Editing a minibinder against an acyl-CoA thioesterase

The target is an acyl-CoA thioesterase from Actinomycetota.

Target sequence: MDAPEAPRFTTQVRVRYADTDAAGVAYYANYLVFFEVARVELLRALGCPITEVEARGFHLPVIEAHVRYRRPARLDDLLDVTLVKGRVGPASFDFDYEVTRDAELVTTGWTRLACVDAGSGRAVALPDWLLELFERIPASAGAAR

Starting binder sequence: MSSSAPLAPMRVFLEAADDDHARLVLAAGGKEKSITIPKEPLEELTASQKDGGVEAVARVRVGDETHTLRLTLS

A model of the two together, with the target as the first chain:
């Protein structure tokens, strides 16, 4: 009974006091920051932290983002941020995110990131080493959105 | 034809403003704008960068009404 489920990358984020009201009710959404934490930790886990991407001459800015809020998070909640690879285009790629608390859905969303040459600031094709890295990232079961 | 402007990193985030409000911040290319929104349910947030500009759109429910709030940087 040791067959793994399809592996998806998950990281945990603790909801901090800084963004809740005095009563600790309804932490509304630095989910874009939580999404960033997840993708940065994914790249680290794959052996290519964001500083290595930059050292190779690339930036991966978010050029499009979408967040849907289902339930509020509260102070000190431990959120699981799970991400999968979405569409991979010639010069951009998507991540899809699910945020859960004790397996209960809290928030969903997605980001599109461009591959940008750090010197010119222009979008460029994803280099082969990045495409190969992304082959190791689980994809969405369908074309989610 | 293709974008002539470099793509700037875009960040969208919320920060505290007061007991009943949060500040939605859009930052890109060394520029920043913010708008104060109620802490009422934020239903949806989108952000995009195109044609040398950056836009964030928030949909917020206040009472029975849904409000659309837009931030742009150019």
């Amino acid at each position: 009974m040791d067959a793994p489920e399809a592996p998806r990358f998950t990281t945990q984020v603790r909801v901090r006091y800084a963004d809740t009201d005095a009563a600790g009710v309804a932490y509304y959404a630095n989910y874009l920051v939580f999404f960033e934490v997840a993708r940065v930790e994914l790249l680290r886990a794959l052996g290519c932290p964001i500083t290595e991407v930059e050292a190779r001459g690339f930036h991966l800015p978010v050029i499009e983002a979408h967040v849907r809020y289902r339930r509020p998070a509260r102070l000190d909640d431990l959120l699981d941020v799970t991400l999968v690879k979405g569409r991979v285009g010639p010069a951009s790629f998507d991540f899809d995110y699910e945020v859960t608390r004790d397996a209960e859905l809290v928030t969903t969303g997605w980001t599109r990131l461009a591959c940008v040459d750090a010197g010119s600031g222009r979008a460029v094709a994803l280099p082969d080493w990045l495409l190969e890295l992304f082959e190791r990232i689980p994809a969405s079961a369908g074309a989610a959105r | 034809m293709s974008s002539s402007a470099p793509l700037a990193p875009m960040r969208v985030f919320l920060e505290a403003a007061d007991d009943d409000h949060a500040r939605l911040v859009l930052a890109a290319g060394g520029k920043e704008k913010s708008i104060t929104i109620p802490k009422e349910p934020l239903e949806e947030l989108t952000a995009s960068q195109k044609d040398g500009g950056v836009e964030a759109v928030a949909r917020v429910r206040v009472g029975d009404e849904t409000h659309t709030l837009r931030l742009t940087l150019s």

Every structure and binding effect described here is a computed prediction, and none comes from a measurement.

Q: Are S4→R and E40→L predicted to make the starting design a better or a worse binder?

A: Neither; it stays comparable. Both edits sit in binder loops. S4 has a backbone hydrogen bond to the target's R122, while arginine only grazes that residue. Leucine at 40, like glutamate, hardly reaches the target's Y28, so its extra hydrophobicity probably goes unused. The starting design remains the parent, the design that the next edits are made on.

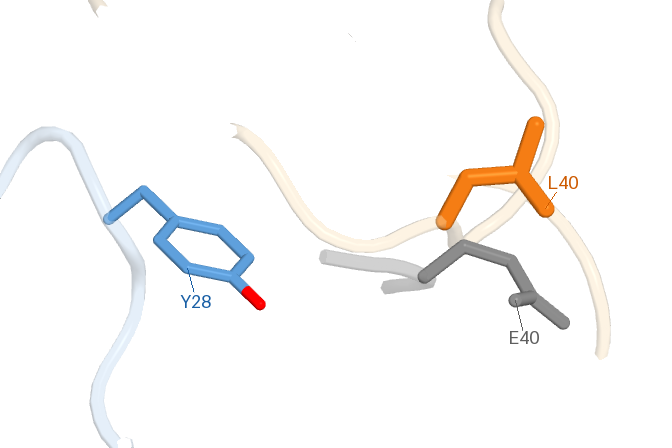
E40→L near Y28, with the old side chain in gray, the new one in orange and the target's residues in blue. Throughout, dashed lines are the polar contacts of just the one model drawn; the discussion ignores those that don't recur across predictions.

Q: Is the variant with L14→K and L45→I expected to keep, gain or lose binding?

A: It is likely to keep it. On the binder's first strand, lysine rests against the target's Y28 as leucine does, plausibly using its long hydrocarbon stem. On the fourth strand, isoleucine preserves the backbone hydrogen bond to the target's V67 and the contact with Y69. Neither edit is kept.

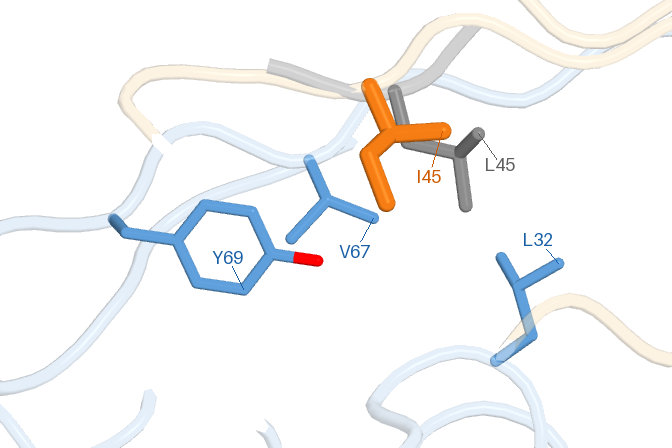
L45→I with the target's L32, V67 and Y69.

Q: Is the predicted effect of L14→T on affinity enhancing, neutral or detrimental?

A: Neutral. The smaller threonine leans on the target's Y27 instead of Y28, and the binder's A16 and L42 gain backbone hydrogen bonds to Y27 and Y28, respectively. These gains may offset the lost leucine contact. The parent stays.

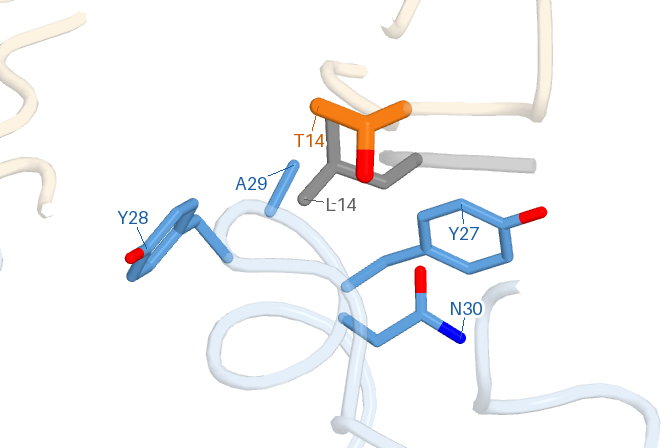
L14→T beside the target's Y27, Y28, A29 and N30.

Q: Does E44→I make a better or a worse binder in the model?

A: A worse one. On the fourth strand, E44 lies against the target's H66, hydrogen bonds to it and forms a salt bridge with R68. Isoleucine can make neither polar interaction, which may explain the loss, but the variant cannot be placed reliably on the target, so its contacts are uncertain. Glutamate stays.

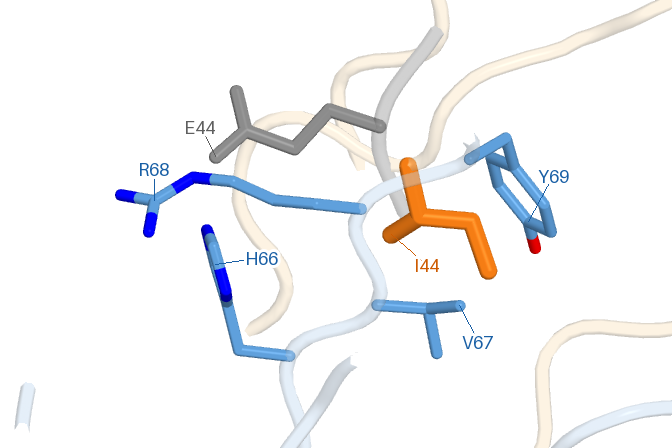
E44→I, laid onto the parent's pose, with the target's H66, V67, R68 and Y69.

Q: Should we expect L42→E with E43→M to keep, gain or lose binding?

A: Expect a large gain. Loop residue 42 moves from the target's Y69 to R70, whose positive charge should suit glutamate. Methionine at 43 keeps the backbone hydrogen bond to Y69 and adds contact with the target's Y28, an aromatic partner for its flexible, nonpolar side chain.

The whole binder also shifts. Its L14 reaches Y69 and its A22 reaches Y28, while L7, M10 and Q49 give up some packing and its R61 approaches the target's like-charged R68. Neither edit can take the credit alone, and both go into the new parent.

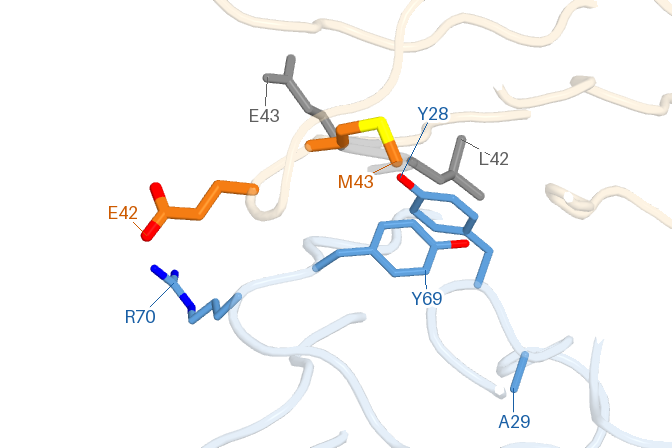
L42→E and E43→M with the target's Y28, A29, Y69 and R70.

Q: How do L7→Q and F13→H affect predicted affinity?

A: They are neutral. Loop residue L7 touches the target's I63 and shares a backbone hydrogen bond with G121, whereas glutamine merely brushes G121. Histidine at 13 sits against the target's N30, as phenylalanine does. The leucine's contacts seem dispensable here, and the parent is unchanged.

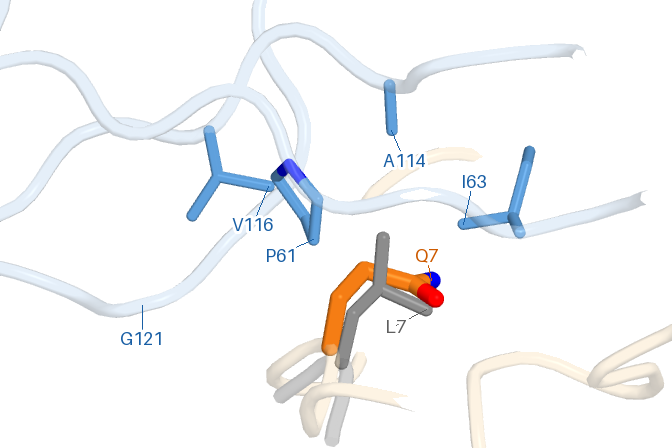
L7→Q among the target's P61, I63, A114, V116 and G121.

Q: Do L14→I and T46→S give a better or a worse predicted binder?

A: A better one. Isoleucine keeps leucine's contacts with the target's Y28 and Y69, and serine, on the fourth strand, stays against the target's H66. The binder's R61 is no longer close to the target's R68. Less repulsion could help, though the contacts do not show which edit is responsible. Both are carried forward.

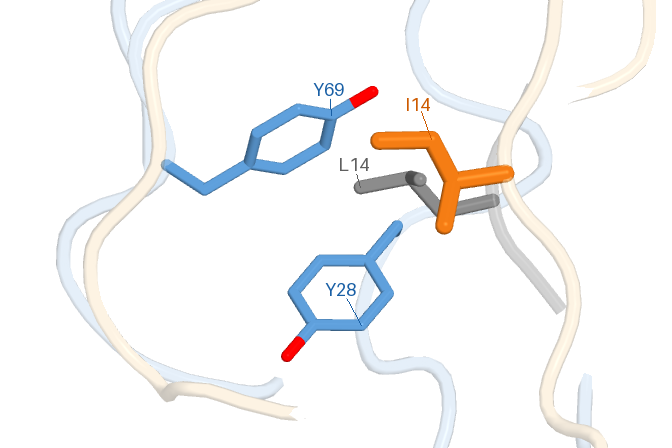
L14→I with the target's Y28 and Y69.

Q: Is the variant with L7→I and M43→Q expected to keep, gain or lose binding?

A: It is likely to lose a great deal. Isoleucine at 7 trades the target's I63 for V116 and A123, keeping the bond to G121. Glutamine at 43 keeps its backbone bond but lies against the target's Y69 instead of Y28, and the binder's I14 loses Y69. A polar amide may fit these tyrosines less well than methionine, but either edit could contribute. Both are dropped.

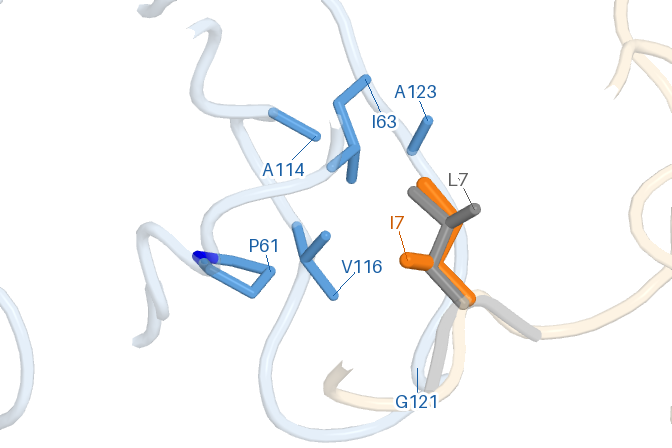
L7→I with the target's P61, I63, A114, V116, G121 and A123.

Q: Are P6→A and Q49→E enhancing, neutral or detrimental to modelled affinity?

A: Strongly detrimental. Loop residue P6 rests on the target's G121, which alanine scarcely reaches. Glutamate at 49 keeps the fourth strand's backbone bond to the target's I63. Elsewhere, the binder's S4 loses its bond to R122 and its K39 leaves Y27. A looser loop could be to blame, as could a new negative charge near the target's E64. The parent stays.

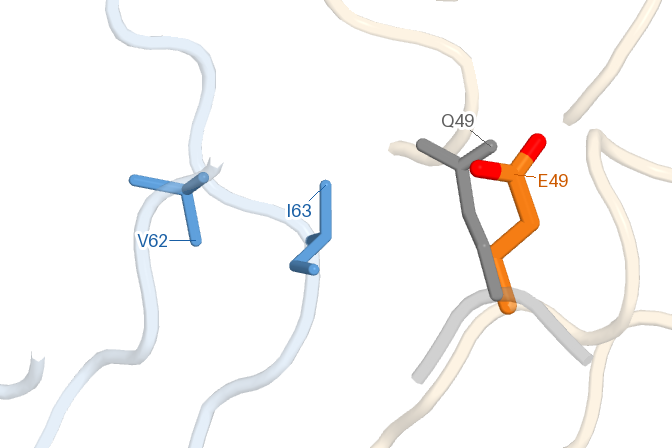
Q49→E beside the target's V62 and I63.

Q: Is M10→F predicted to make a better or a worse binder?

A: A better binder. On the first strand, methionine touches the target's I63, while phenylalanine covers both V62 and I63. The broad, rigid ring probably fits this hydrophobic patch more fully, and the gain comes even though the binder's S4 loses its backbone bond to R122. This variant becomes the parent.

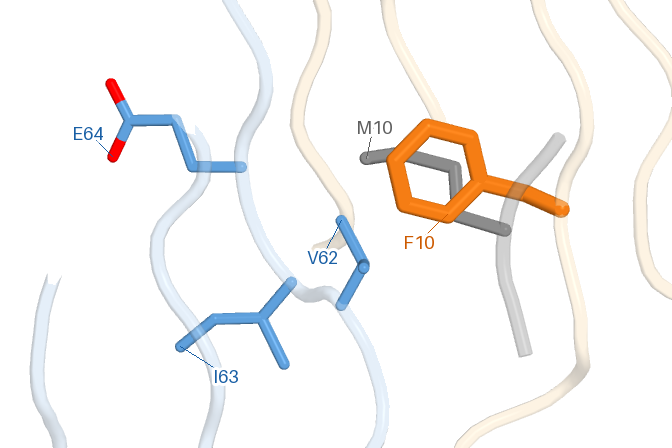
M10→F with the target's V62, I63 and E64.

Q: Should we expect A47→V to keep, gain or lose binding?

A: Expect a large loss. The fourth strand's backbone bond from 47 to the target's A65 survives, but the binder shifts. Its I14, A22 and S46 lose the target's Y69, Y28 and H66, respectively, while M43 picks up Y69. Valine usually suits strands, but here its branched side chain may be too bulky. Alanine stays.

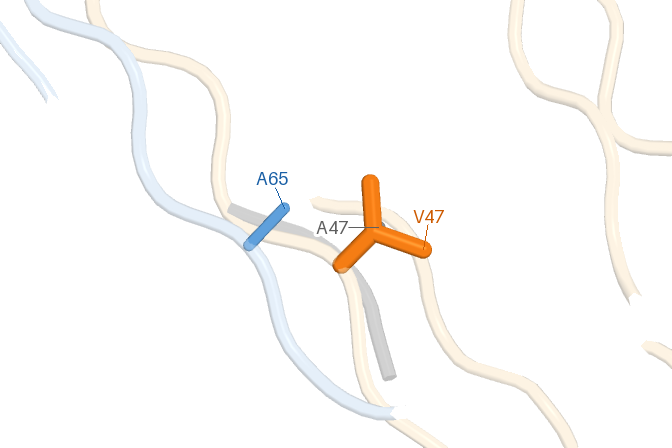
A47→V next to the target's A65.

Q: What is the predicted effect of S4→N with E40→P on affinity?

A: It is strongly detrimental. Serine at 4 lies against the target's R122, while asparagine makes only glancing contact. Proline keeps the backbone bond from 40 to the target's Y28 and also nestles against it, but the binder's L45 loses its packing with V67 and Y69. A stiffer loop might be unsettling the strand that follows. Neither edit is kept.

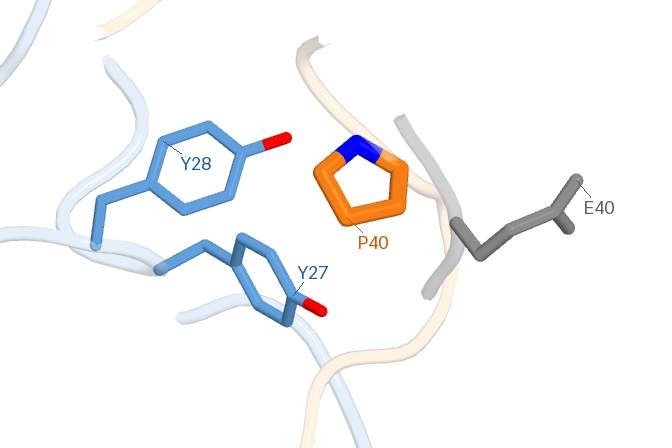
E40→P with the target's Y27 and Y28.

Q: Do S2→P and A47→V make a better or a worse binder in the model?

A: A worse one. Position 2 has no lasting contact with the target as either residue. Valine again keeps the bond to the target's A65, while the binder's I14, L45 and S46 lose packing with Y69, V67 and H66, respectively. That fits the idea of crowding at 47, though the contacts do not explain why the loss is milder than with valine alone. The parent stays.

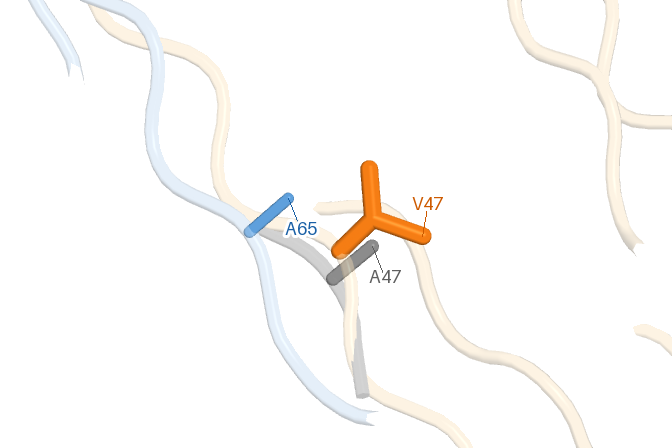
A47→V and the target's A65.

Q: Is E40→P on its own expected to keep, gain or lose binding?

A: It is likely to lose a lot. The backbone bond to the target's Y28 remains, and the binder's M43 gains contact with Y69, so the contacts offer no clear explanation. Since leucine was tolerated here in the starting design, proline's constraint on the backbone is a likelier cause than the missing charge. The edit is dropped.

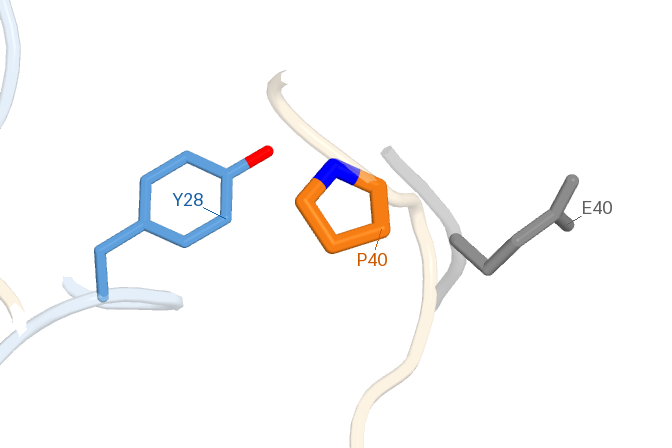
E40→P beside the target's Y28.

Q: Are A47→V and S48→V enhancing, neutral or detrimental to predicted affinity?

A: Strongly detrimental. Position 47 keeps its bond to the target's A65, and valine at 48 lies against the target's E64 as serine does. The binder shifts, and although its S46 gains a hydrogen bond to H66, its I14, A22 and K39 lose the target's Y69, Y28 and Y27, respectively. This resembles A47→V alone, so it says little about 48. The parent is unchanged.

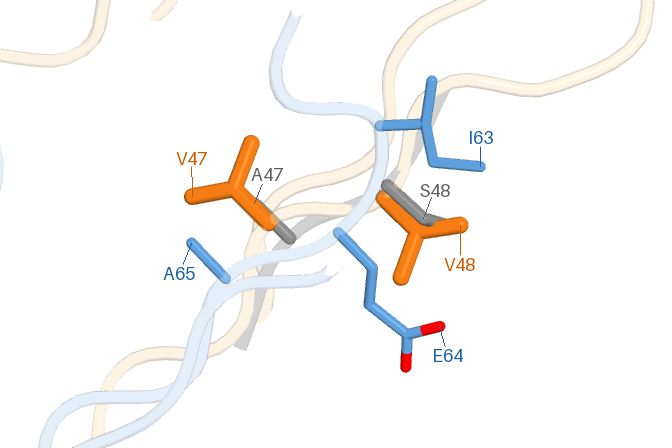
A47→V and S48→V along the target's I63, E64 and A65.

Q: Do S3→D and E40→P give a better or a worse predicted binder?

A: A much worse one. Aspartate at 3, like serine, only skims the target's R122, so the opposite charges seem to achieve little. Proline retains the backbone bond to the target's Y28. The binder's S4 regains its bond to R122 and M43 reaches Y69, but K39 loses Y27. E40→P alone is enough for a loss this large. Both edits are dropped.

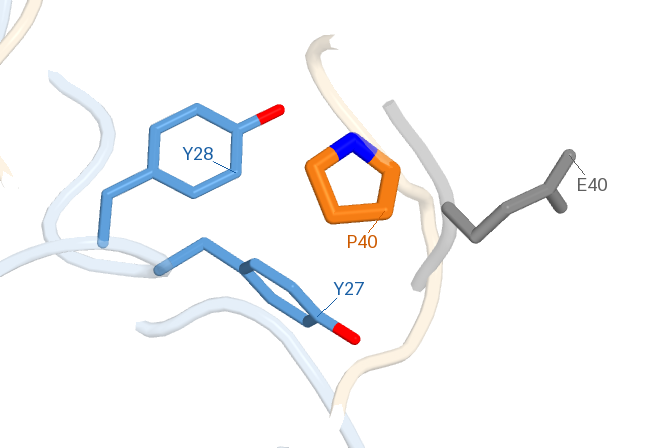
E40→P near the target's Y27 and Y28.

Q: Is the variant with S2→P and L7→I expected to keep, gain or lose binding?

A: It is likely to lose binding. Position 2 still has no stable contact with the target. In this parent, L7 only brushes the target's P61, I63 and A114, whereas isoleucine settles against I63, V116 and A123 and forms a backbone bond with G121. These added contacts do not explain the loss, and neither edit is tested alone. The parent stays.

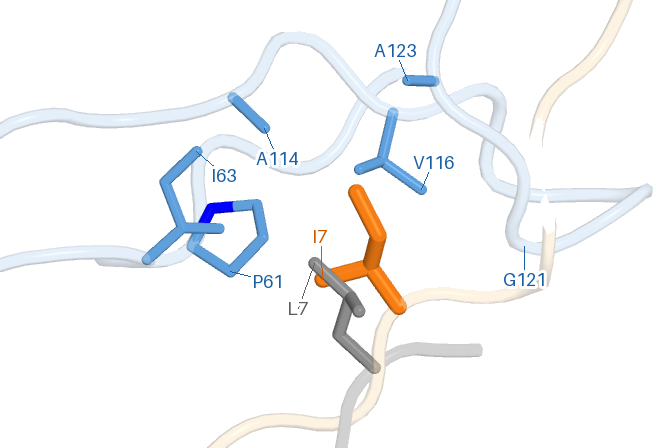
L7→I among the target's P61, I63, A114, V116, G121 and A123.

The best design overall carries M10→F, L14→I, L42→E, E43→M and T46→S. It is predicted to bind far better than the starting design, with a confidently modelled interface.

Final binder sequence: MSSSAPLAPFRVFIEAADDDHARLVLAAGGKEKSITIPKEPEMELSASQKDGGVEAVARVRVGDETHTLRLTLS

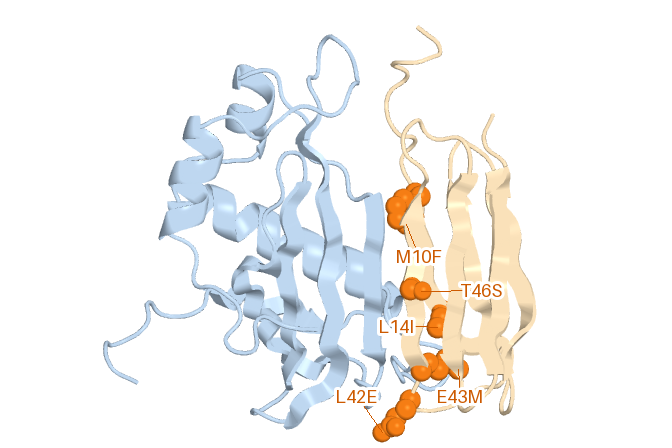
The final complex, with the target in pale blue, the binder in pale orange and the side chains that differ from the start as orange spheres.

So what does this target want? The predictions favor a binder strand paired along the target's own, with backbone hydrogen bonds from binder positions 43, 45, 47 and 49 to the target's Y69, V67, A65 and I63. On that strand they favor a small alanine at 47, an aliphatic side chain at 45 and a glutamate at 44 facing the target's R68.

Around the strand, they favor hydrophobic cover: phenylalanine at binder position 10 over the target's V62 and I63, methionine at 43 against Y28, and isoleucine at 14 against Y28 and Y69. The gains from M43 and I14 each come with a partner edit, E42 beside the target's R70 and S46 beside H66, respectively, so these are best kept as pairs.

The predictions argue against proline at binder position 40, valine at 47 and isoleucine at 44. They also disfavor L7→I, M43→Q, P6→A and Q49→E, though these are seen only in combinations. Extra contacts from the binder's N-terminal loop bring no predicted benefit in these trials, and the safer course is to preserve the strand pairing and the packing around the target's Y28 and Y69.